Biochemist: The surface our minibinder covers on osmotically-inducible lipoprotein E, from Enterobacterales, is rich in aromatic side chains, with a few charged ones.

The target is: MRYTPFIIVPLLSACSFSFMKFDNDPLVQATYATNATKSSVIAAGGKPDSEMNVPEINGTCINYTLKKDAETMPFYVAFDENGNRKHYGYISCQQARAKGVFSQ

The starting binder is: MFEEVYEDMRQAAKRIEKMPEGKRESIAKALRHAFYHYLKYNLDFSEETTEKLIEAFLYAVREVKENGGFSEEKLYRELEKVLNQ

Predicted complex (target, then binder):
């Protein structure tokens, strides 16, 4: 039996606090804008991976996957009934609901 | 974990420092939300610990707004106090 050579590039930290690496992503910058809307976020980020309703805010939540180099990170943006951004973060919409983000 | 929180907050405060004065408040509010969300929901810190970490960040942001810069050593010490005690 032969092992395939397996080269692991060890990360210095497996629990890296690394969302700042995505800080210059156009989707992130559009989401951070003071008056971000569903339209302006989608214009910057393109088609979301998925969307769900958020009855708690009479609105919607869209999911993205941020990508930089070999790393990915989920990113969600939630909007009220008028399309104004209310919440965002580095988890999925489903995780945000499960963690109680929308019920605050 | 402590070192990564410090490094990201240091980078965020540096980004705010590099912004034109008229844009610092808006980006600071966005980064405060991003850090609060990440500490609370990605790293699962308690509300109390999250608020203490955010207060250390906001102190650095206030230094930037008032003095045009911040003490990296003070940010380091304040975060260390919260996370190592």
């Amino acid at each position: 039996m032969r092992y395939t050579p397996f080269i692991i590039v060890p990360l210095l930290s497996a629990c890296s606090f690394s969302f700042m690496k995505f800080d210059n992503d156009p989707l992130v910058q559009a989401t951070y804008a003071t008056n971000a809307t569903k339209s302006s976020v989608i214009a910057a980020g393109g088609k979301p991976d998925s969307e769900m309703n958020v009855p708690e805010i009479n609105g919607t939540c869209i999911n993205y996957t941020l990508k930089k180099d070999a790393e990915t990170m989920p990113f969600y943006v939630a909007f009220d009934e008028n399309g104004n951004r209310k919440h965002y973060g580095y988890i999925s919409c489903q995780q945000a609901r499960a963690k109680g983000v929308f019920s605050q | 974990m402590f070192e990564e929180v410090y490094e990201d907050m240091r980078q965020a405060a540096k980004r705010i420092e590099k912004m034109p004065e008229g844009k610092r408040e808006s980006i600071a509010k966005a980064l405060r939300h991003a850090f609060y969300h990440y500490l609370k929901y990605n790293l699962d810190f308690s509300e109390e610990t999250t608020e203490k970490l955010i207060e250390a960040f906001l102190y650095a942001v206030r230094e930037v707004k008032e003095n045009g810069g911040f003490s990296e050593e003070k940010l380091y010490r304040e975060l260390e106090k919260v996370l190592n005690q």

How do they meet?

Structural biologist: Every structure and outcome here is predicted, not measured. The binder's first helix lies against target Phe17, Ser18, Met20 and Asp23. Its second covers target Phe19, Tyr32 and the stretch around Tyr88, reaching Lys99.

Biochemist: Each round builds on the running best, initially the starting design. What does Arg15Asn/Leu31Arg/Phe35Met do?

Structural biologist: Predicted binding is weaker. The salt bridge to target Asp23 passes from binder position 15 to 31, and Met35 keeps target Phe19 but loses Met20. The relocated charge apparently fails to offset the losses.

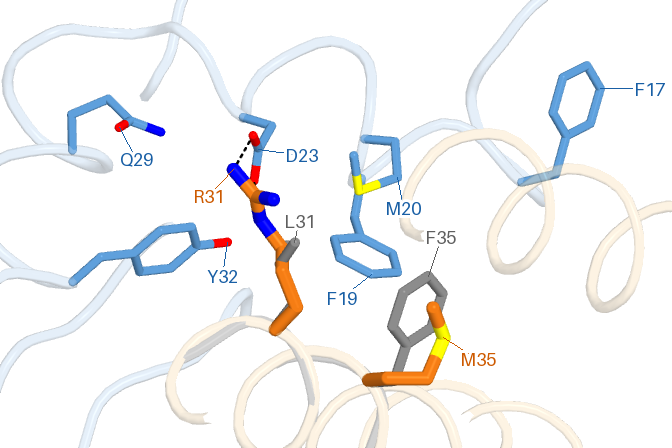
Leu31Arg/Phe35Met, old side chains gray and new orange, near target Phe19, Met20, Asp23 and Tyr32 in blue. Throughout, dashed lines are the polar contacts of just the one model drawn; a bond that most other predictions lack is treated as absent in the text.

Biochemist: And Glu4Leu/Asp44Gln?

Structural biologist: It underperforms in silico. Leu4 gives up target Phe17 and only grazes Ser16, while neutral Gln44 loses the salt bridge to target Lys99. Either replacement could be responsible.

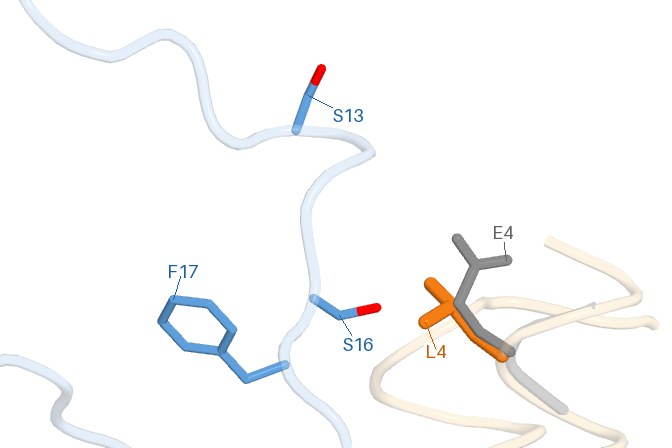
Glu4Leu near target Ser16 and Phe17.

Biochemist: What about Phe35Leu/Tyr38Arg?

Structural biologist: That is expected to hurt. The smaller Leu35 retains target Phe19 but not Met20. Arg38 hydrogen-bonds to the backbone of target Phe17, yet puts a charge where an aromatic ring may better suit the neighbouring phenylalanines.

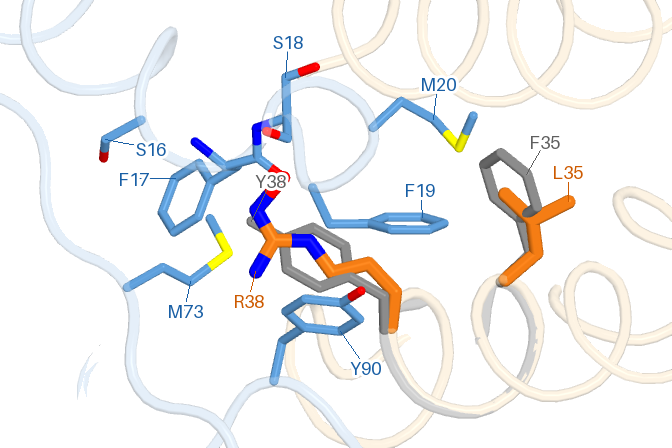
Phe35Leu/Tyr38Arg with target Phe17, Phe19 and Met20.

Biochemist: How does Ala12Phe/His33Trp fare?

Structural biologist: It is far inferior by the score. Trp33 preserves histidine's contacts with target Tyr88. Phe12 adds target Phe19, but binder Asp8 and Phe35 lose target Met20, suggesting that the new ring crowds that patch.

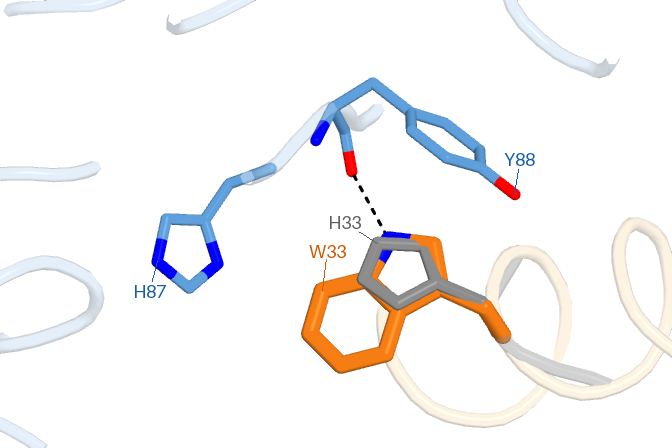
His33Trp beside target His87 and Tyr88.

Biochemist: And Arg15Lys/Tyr38Trp/Tyr41Glu?

Structural biologist: Predicted binding is much weaker. Lys15 still pairs with target Asp23, and Trp38 reaches more surface. Glu41 hydrogen-bonds to target Tyr76, while binder His37 and His33 lose their bonds to target Tyr76 and Tyr88. Placing a carboxylate against the target's nonpolar Ile91 and Val101 may be costly.

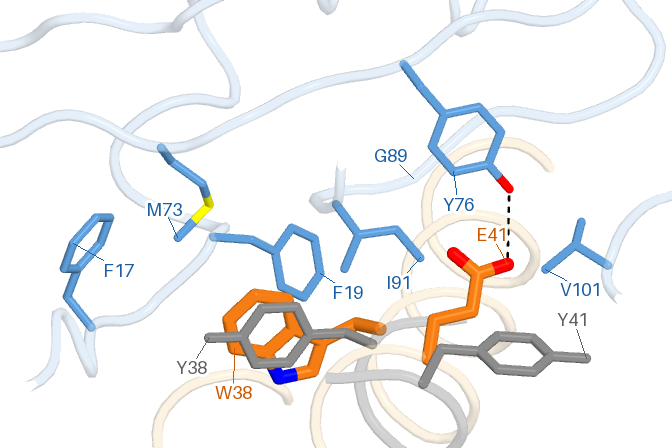
Tyr38Trp/Tyr41Glu among target Phe19, Tyr76, Ile91 and Val101.

Biochemist: What happens with Ala12Ser/Asp44Tyr?

Structural biologist: It underperforms badly in silico. Ala12 touched target Met20 and Asp44 paired with target Lys99, but the variant cannot be placed reliably, so there are no new contacts to interpret.

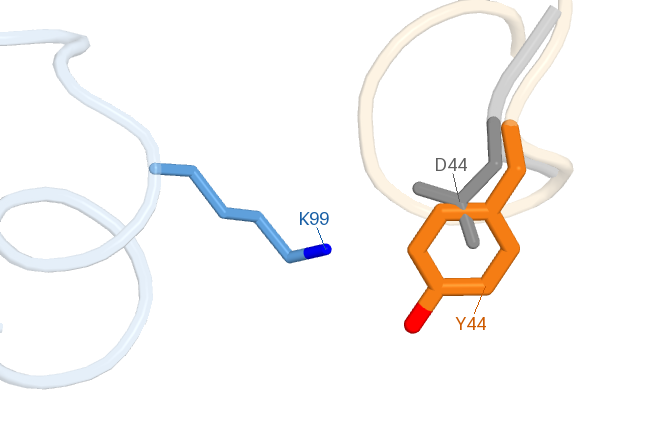
Asp44Tyr near target Lys99, with the variant overlaid on the earlier pose.

Biochemist: And Gln11Leu/His37Gln?

Structural biologist: Predicted binding is stronger, making this the running best. Gln11 only brushed target Met20, whereas leucine settles against it, a plausible hydrophobic gain. Gln37 keeps the hydrogen bond to target Tyr76 and trades target Ile91 for Tyr88. Neither replacement can be credited alone.

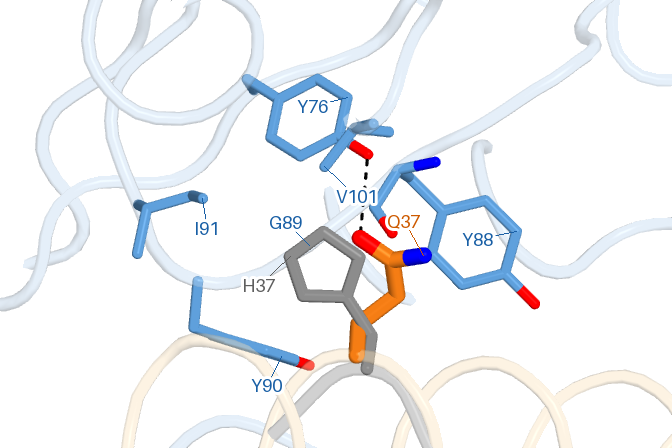
His37Gln with target Tyr76, Tyr88 and Gly89.

Biochemist: What does Ala34Glu/Tyr36His do?

Structural biologist: It is expected to hurt greatly. Binder position 36 makes no lasting contact either way. Glu34 hydrogen-bonds to target Tyr88, but binder Ala30 and His33 lose their bonds to it. A charge probably sits poorly in alanine's place between target Phe19 and Tyr32.

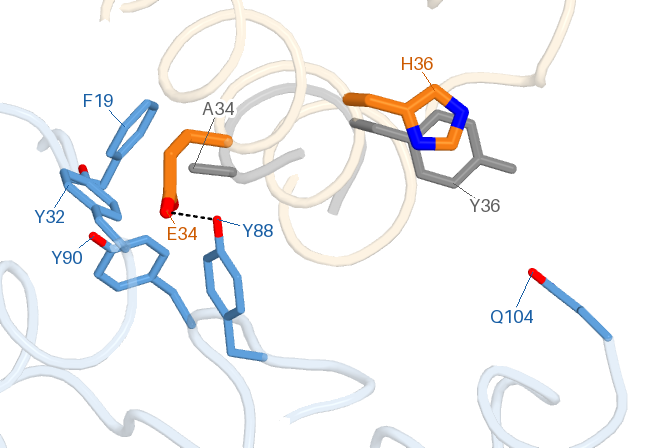
Ala34Glu/Tyr36His with target Phe19, Tyr32 and Tyr88.

Biochemist: How about Leu11Gln/Ala30Tyr/Ala34Leu?

Structural biologist: By the score, it is far inferior. Gln11 still meets target Met20, and Leu34 trades target Tyr32 for Tyr88 and Tyr90. Tyr30 loses the backbone hydrogen bond to target Tyr88, and binder Gln37 disengages, so the added bulk may unseat the helix.

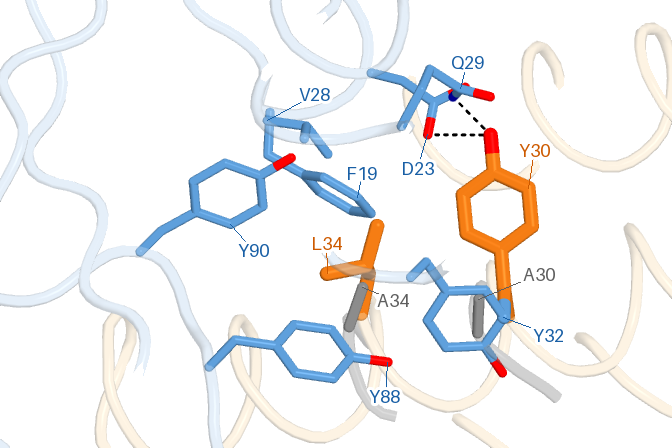
Ala30Tyr/Ala34Leu among target Phe19, Tyr32, Tyr88 and Tyr90.

Biochemist: And Ser26Asp/Ile27Ala/Ala34Leu?

Structural biologist: Predicted binding is about the same, so the running best stays. Asp26 gains a hydrogen bond to target Thr34, Ala27 rests against target Tyr32, and Leu34 reaches more aromatic rings, but binder Ala30 loses its bond to target Tyr88. Leucine is tolerable here, which casts suspicion on the previous round's other replacements.

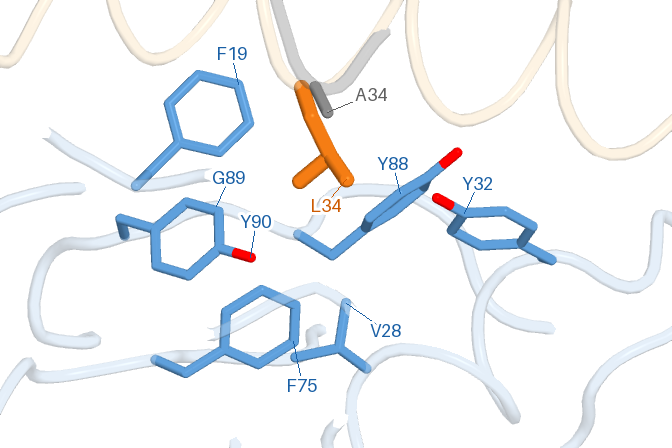
Ala34Leu among target Phe19, Phe75, Tyr88 and Tyr90.

Biochemist: What about His33Tyr/Phe35Leu/Asn67Gly?

Structural biologist: It outperforms the running best in silico and takes its place. Tyr33 exchanges a hydrogen bond to the backbone of target Tyr88 for one to His87, and lies against both. Leu35 keeps target Phe19, and binder position 67 stays off the interface. Binder Asp8 and Leu31 gain contacts around target Met20, although Gln37 loosens. The longer ring system at 33 may help, but its effect is not isolated.

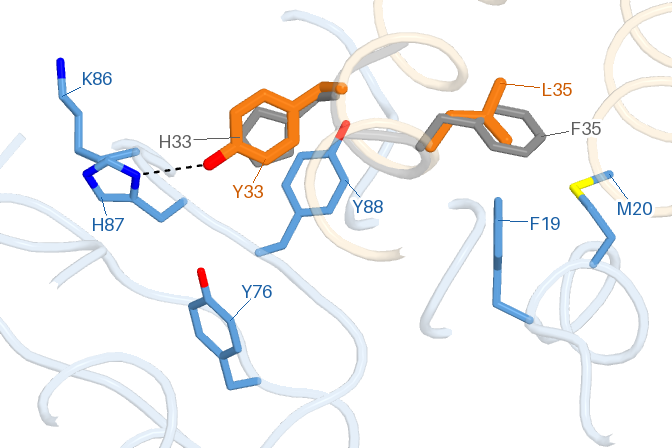
His33Tyr/Phe35Leu with target Phe19, His87 and Tyr88.

Biochemist: And Asp8Asn/Ala13Leu?

Structural biologist: It is level by the score and is not kept. Like the similarly shaped aspartate, Asn8 hydrogen-bonds to target Ser18 and the Met20 backbone, and it adds the Phe19 backbone. Binder position 13 remains unengaged.

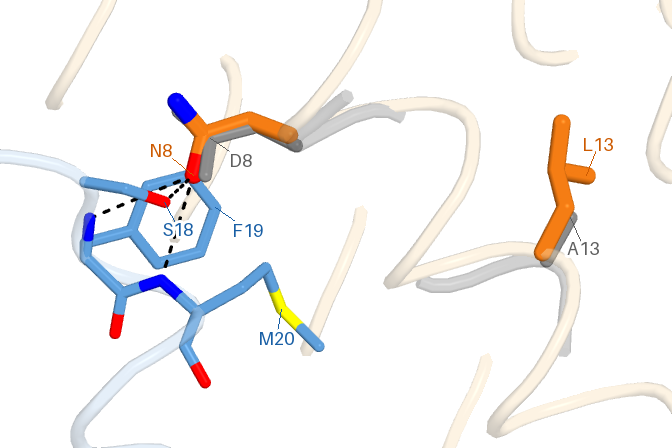
Asp8Asn/Ala13Leu with target Ser18, Phe19 and Met20.

Biochemist: How does Asp8Asn/Met19Val/Phe57Asn compare?

Structural biologist: Predicted binding is weaker. Asn8 behaves as before, while binder Tyr38 loses contacts with target Phe17 and Tyr90. Binder positions 19 and 57 lie off the interface, so the cost may be indirect, perhaps through the binder's own packing.

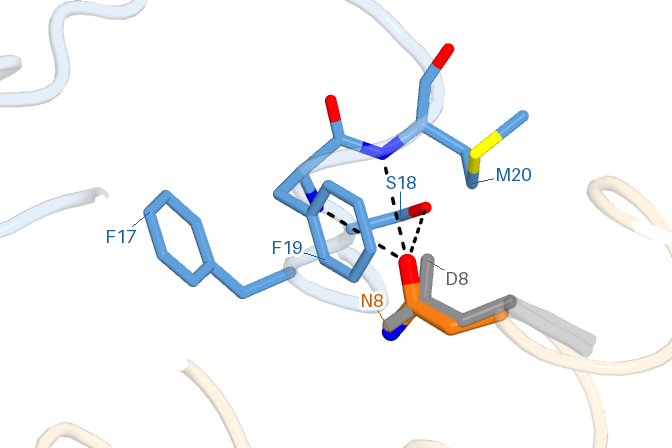
Asp8Asn near target Phe17, Ser18, Phe19 and Met20.

Biochemist: And Asp8Asn/Ser26Asp/Gly69Lys?

Structural biologist: Little change is expected. Asn8 again adds a backbone bond, Asp26 only skims target Thr34, as serine did, and Lys69 finds no partner. Binder Tyr38 loses target Met73 and Tyr90 without evident cost.

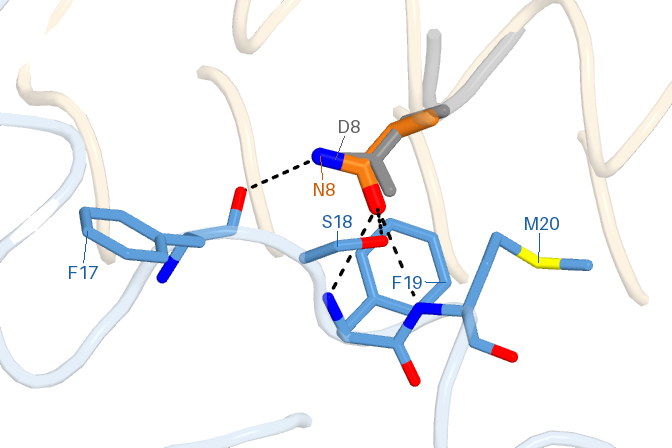
Asp8Asn beside target Ser18, Phe19 and Met20.

Biochemist: What does Glu4Ile/Tyr33Leu/Asp44Ser do?

Structural biologist: It is inferior by the score. Binder position 4 remains marginal, Leu33 loses target His87 and most contact with Tyr88, and Ser44 drops the salt bridge to target Lys99. Both losses plausibly matter.

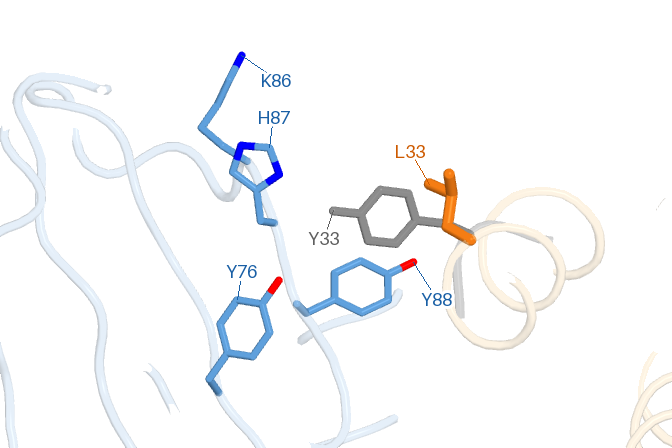
Tyr33Leu beside target His87 and Tyr88.

Biochemist: And Asp8Asn/Glu55Asp?

Structural biologist: It roughly ties in silico. Asn8 keeps target Phe19 and Met20 but loses Ser18, suggesting that this hydrogen bond is dispensable. Neither acid at binder position 55 engages the target.

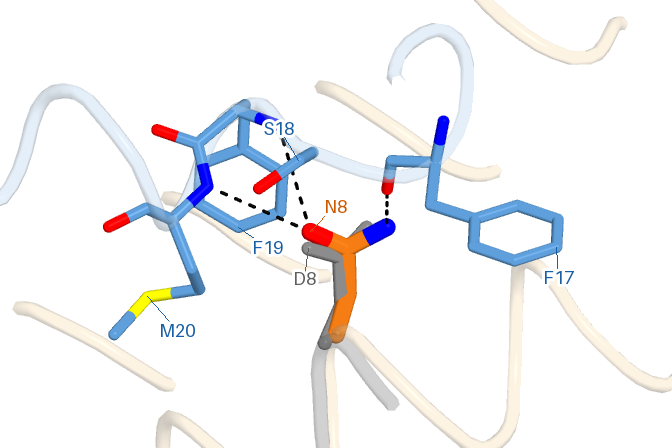
Asp8Asn with target Phe17 through Met20.

Biochemist: What about Asp8Asn/Ser26Asp/Lys65Ile?

Structural biologist: Predicted binding is essentially unchanged, and the running best stands. Asn8's extra bond to the backbone of target Phe19 brings no apparent benefit, Asp26 hardly reaches target Thr34, and binder position 65 stays clear.

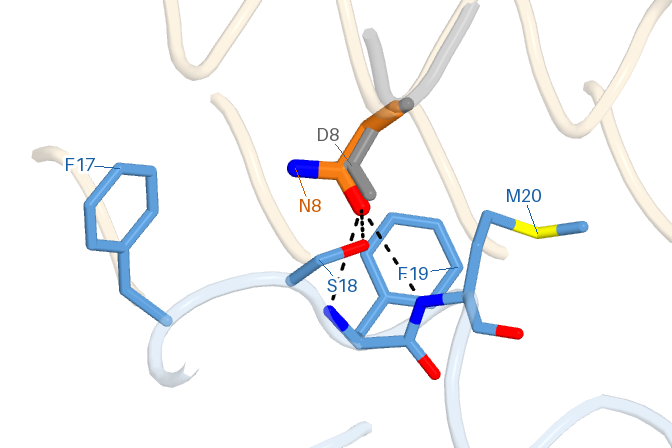
Asp8Asn alongside target Ser18, Phe19 and Met20.

Biochemist: And Ala12Arg/Arg15Glu?

Structural biologist: That is expected to hurt severely. Arg12 takes over the salt bridge to target Asp23, while Glu15 disengages, possibly repelled by it. The binder shifts, and its Ala30 loses target Tyr32 and Tyr88. Where the positive charge sits seems to matter.

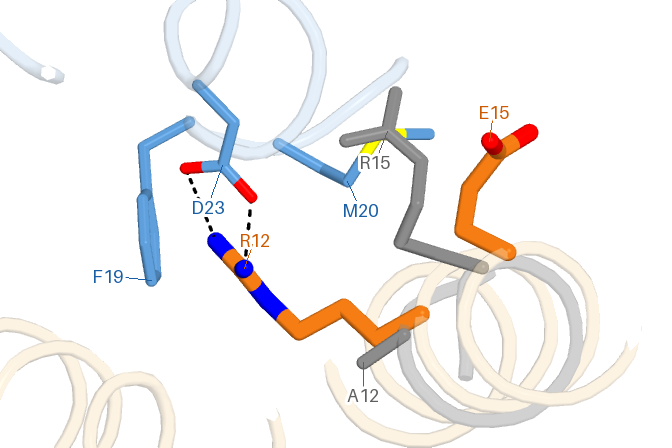
Ala12Arg/Arg15Glu near target Phe19, Met20 and Asp23, with the old binder overlaid on the new pose.

Biochemist: How does Leu31Val/Ala34Gly/Gln37Ser fare?

Structural biologist: Predicted binding is much weaker. Val31 loses target Met20 and scarcely reaches Tyr32, Gly34 lacks the methyl that met target Phe19 and Tyr32, and Ser37 remains peripheral. Lost packing is the likely cause, and glycine may also destabilize the helix.

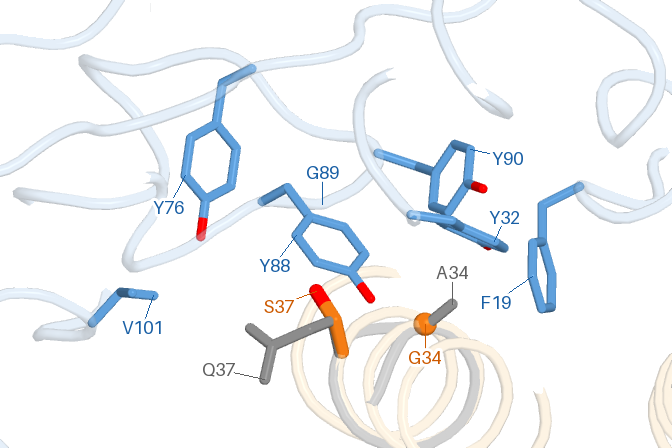
Ala34Gly/Gln37Ser with target Phe19, Tyr32, Tyr88 and Tyr90.

Biochemist: Which design is best overall?

Structural biologist: The one carrying Gln11Leu/His33Tyr/Phe35Leu/His37Gln/Asn67Gly, which outperforms the start in silico and has a confidently predicted interface.

Its sequence is: MFEEVYEDMRLAAKRIEKMPEGKRESIAKALRYALYQYLKYNLDFSEETTEKLIEAFLYAVREVKEGGGFSEEKLYRELEKVLNQ

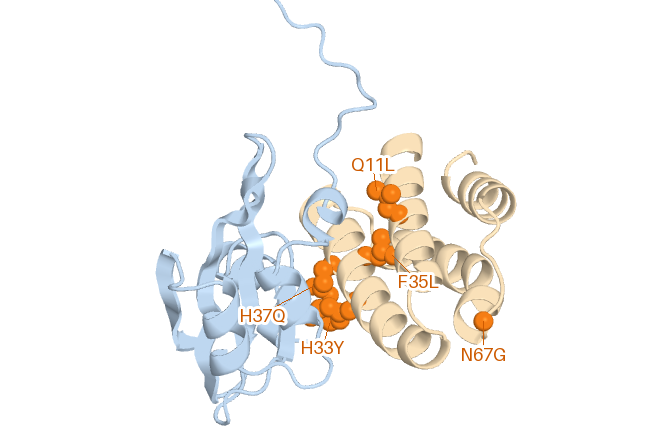
The whole final complex, target pale blue and binder pale orange, with side chains changed from the start as orange spheres.

Biochemist: So what does this target want from a binder?

Structural biologist: The predictions favor a hydrophobic centre over target Phe19, Met20 and Tyr32, with leucines at binder positions 11, 31 and 35 and alanines at 12, 30 and 34, although 34 accepts leucine in one combination. They favor binder tyrosines at 33 against target His87 and Tyr88, at 38 against target Phe19, and at 41 against target Lys99 and Val101.

Around that centre, they favor aspartate or asparagine at binder position 8 for backbone hydrogen bonding, Arg15 opposite target Asp23, and Asp44 opposite target Lys99. They disfavor bulk at binder positions 12 and 30, charge at 34, 38 or 41, trimming the central side chains at 31 and 34, and removing or relocating the salt bridges. Because the replacements come in groups, each preference remains an inference.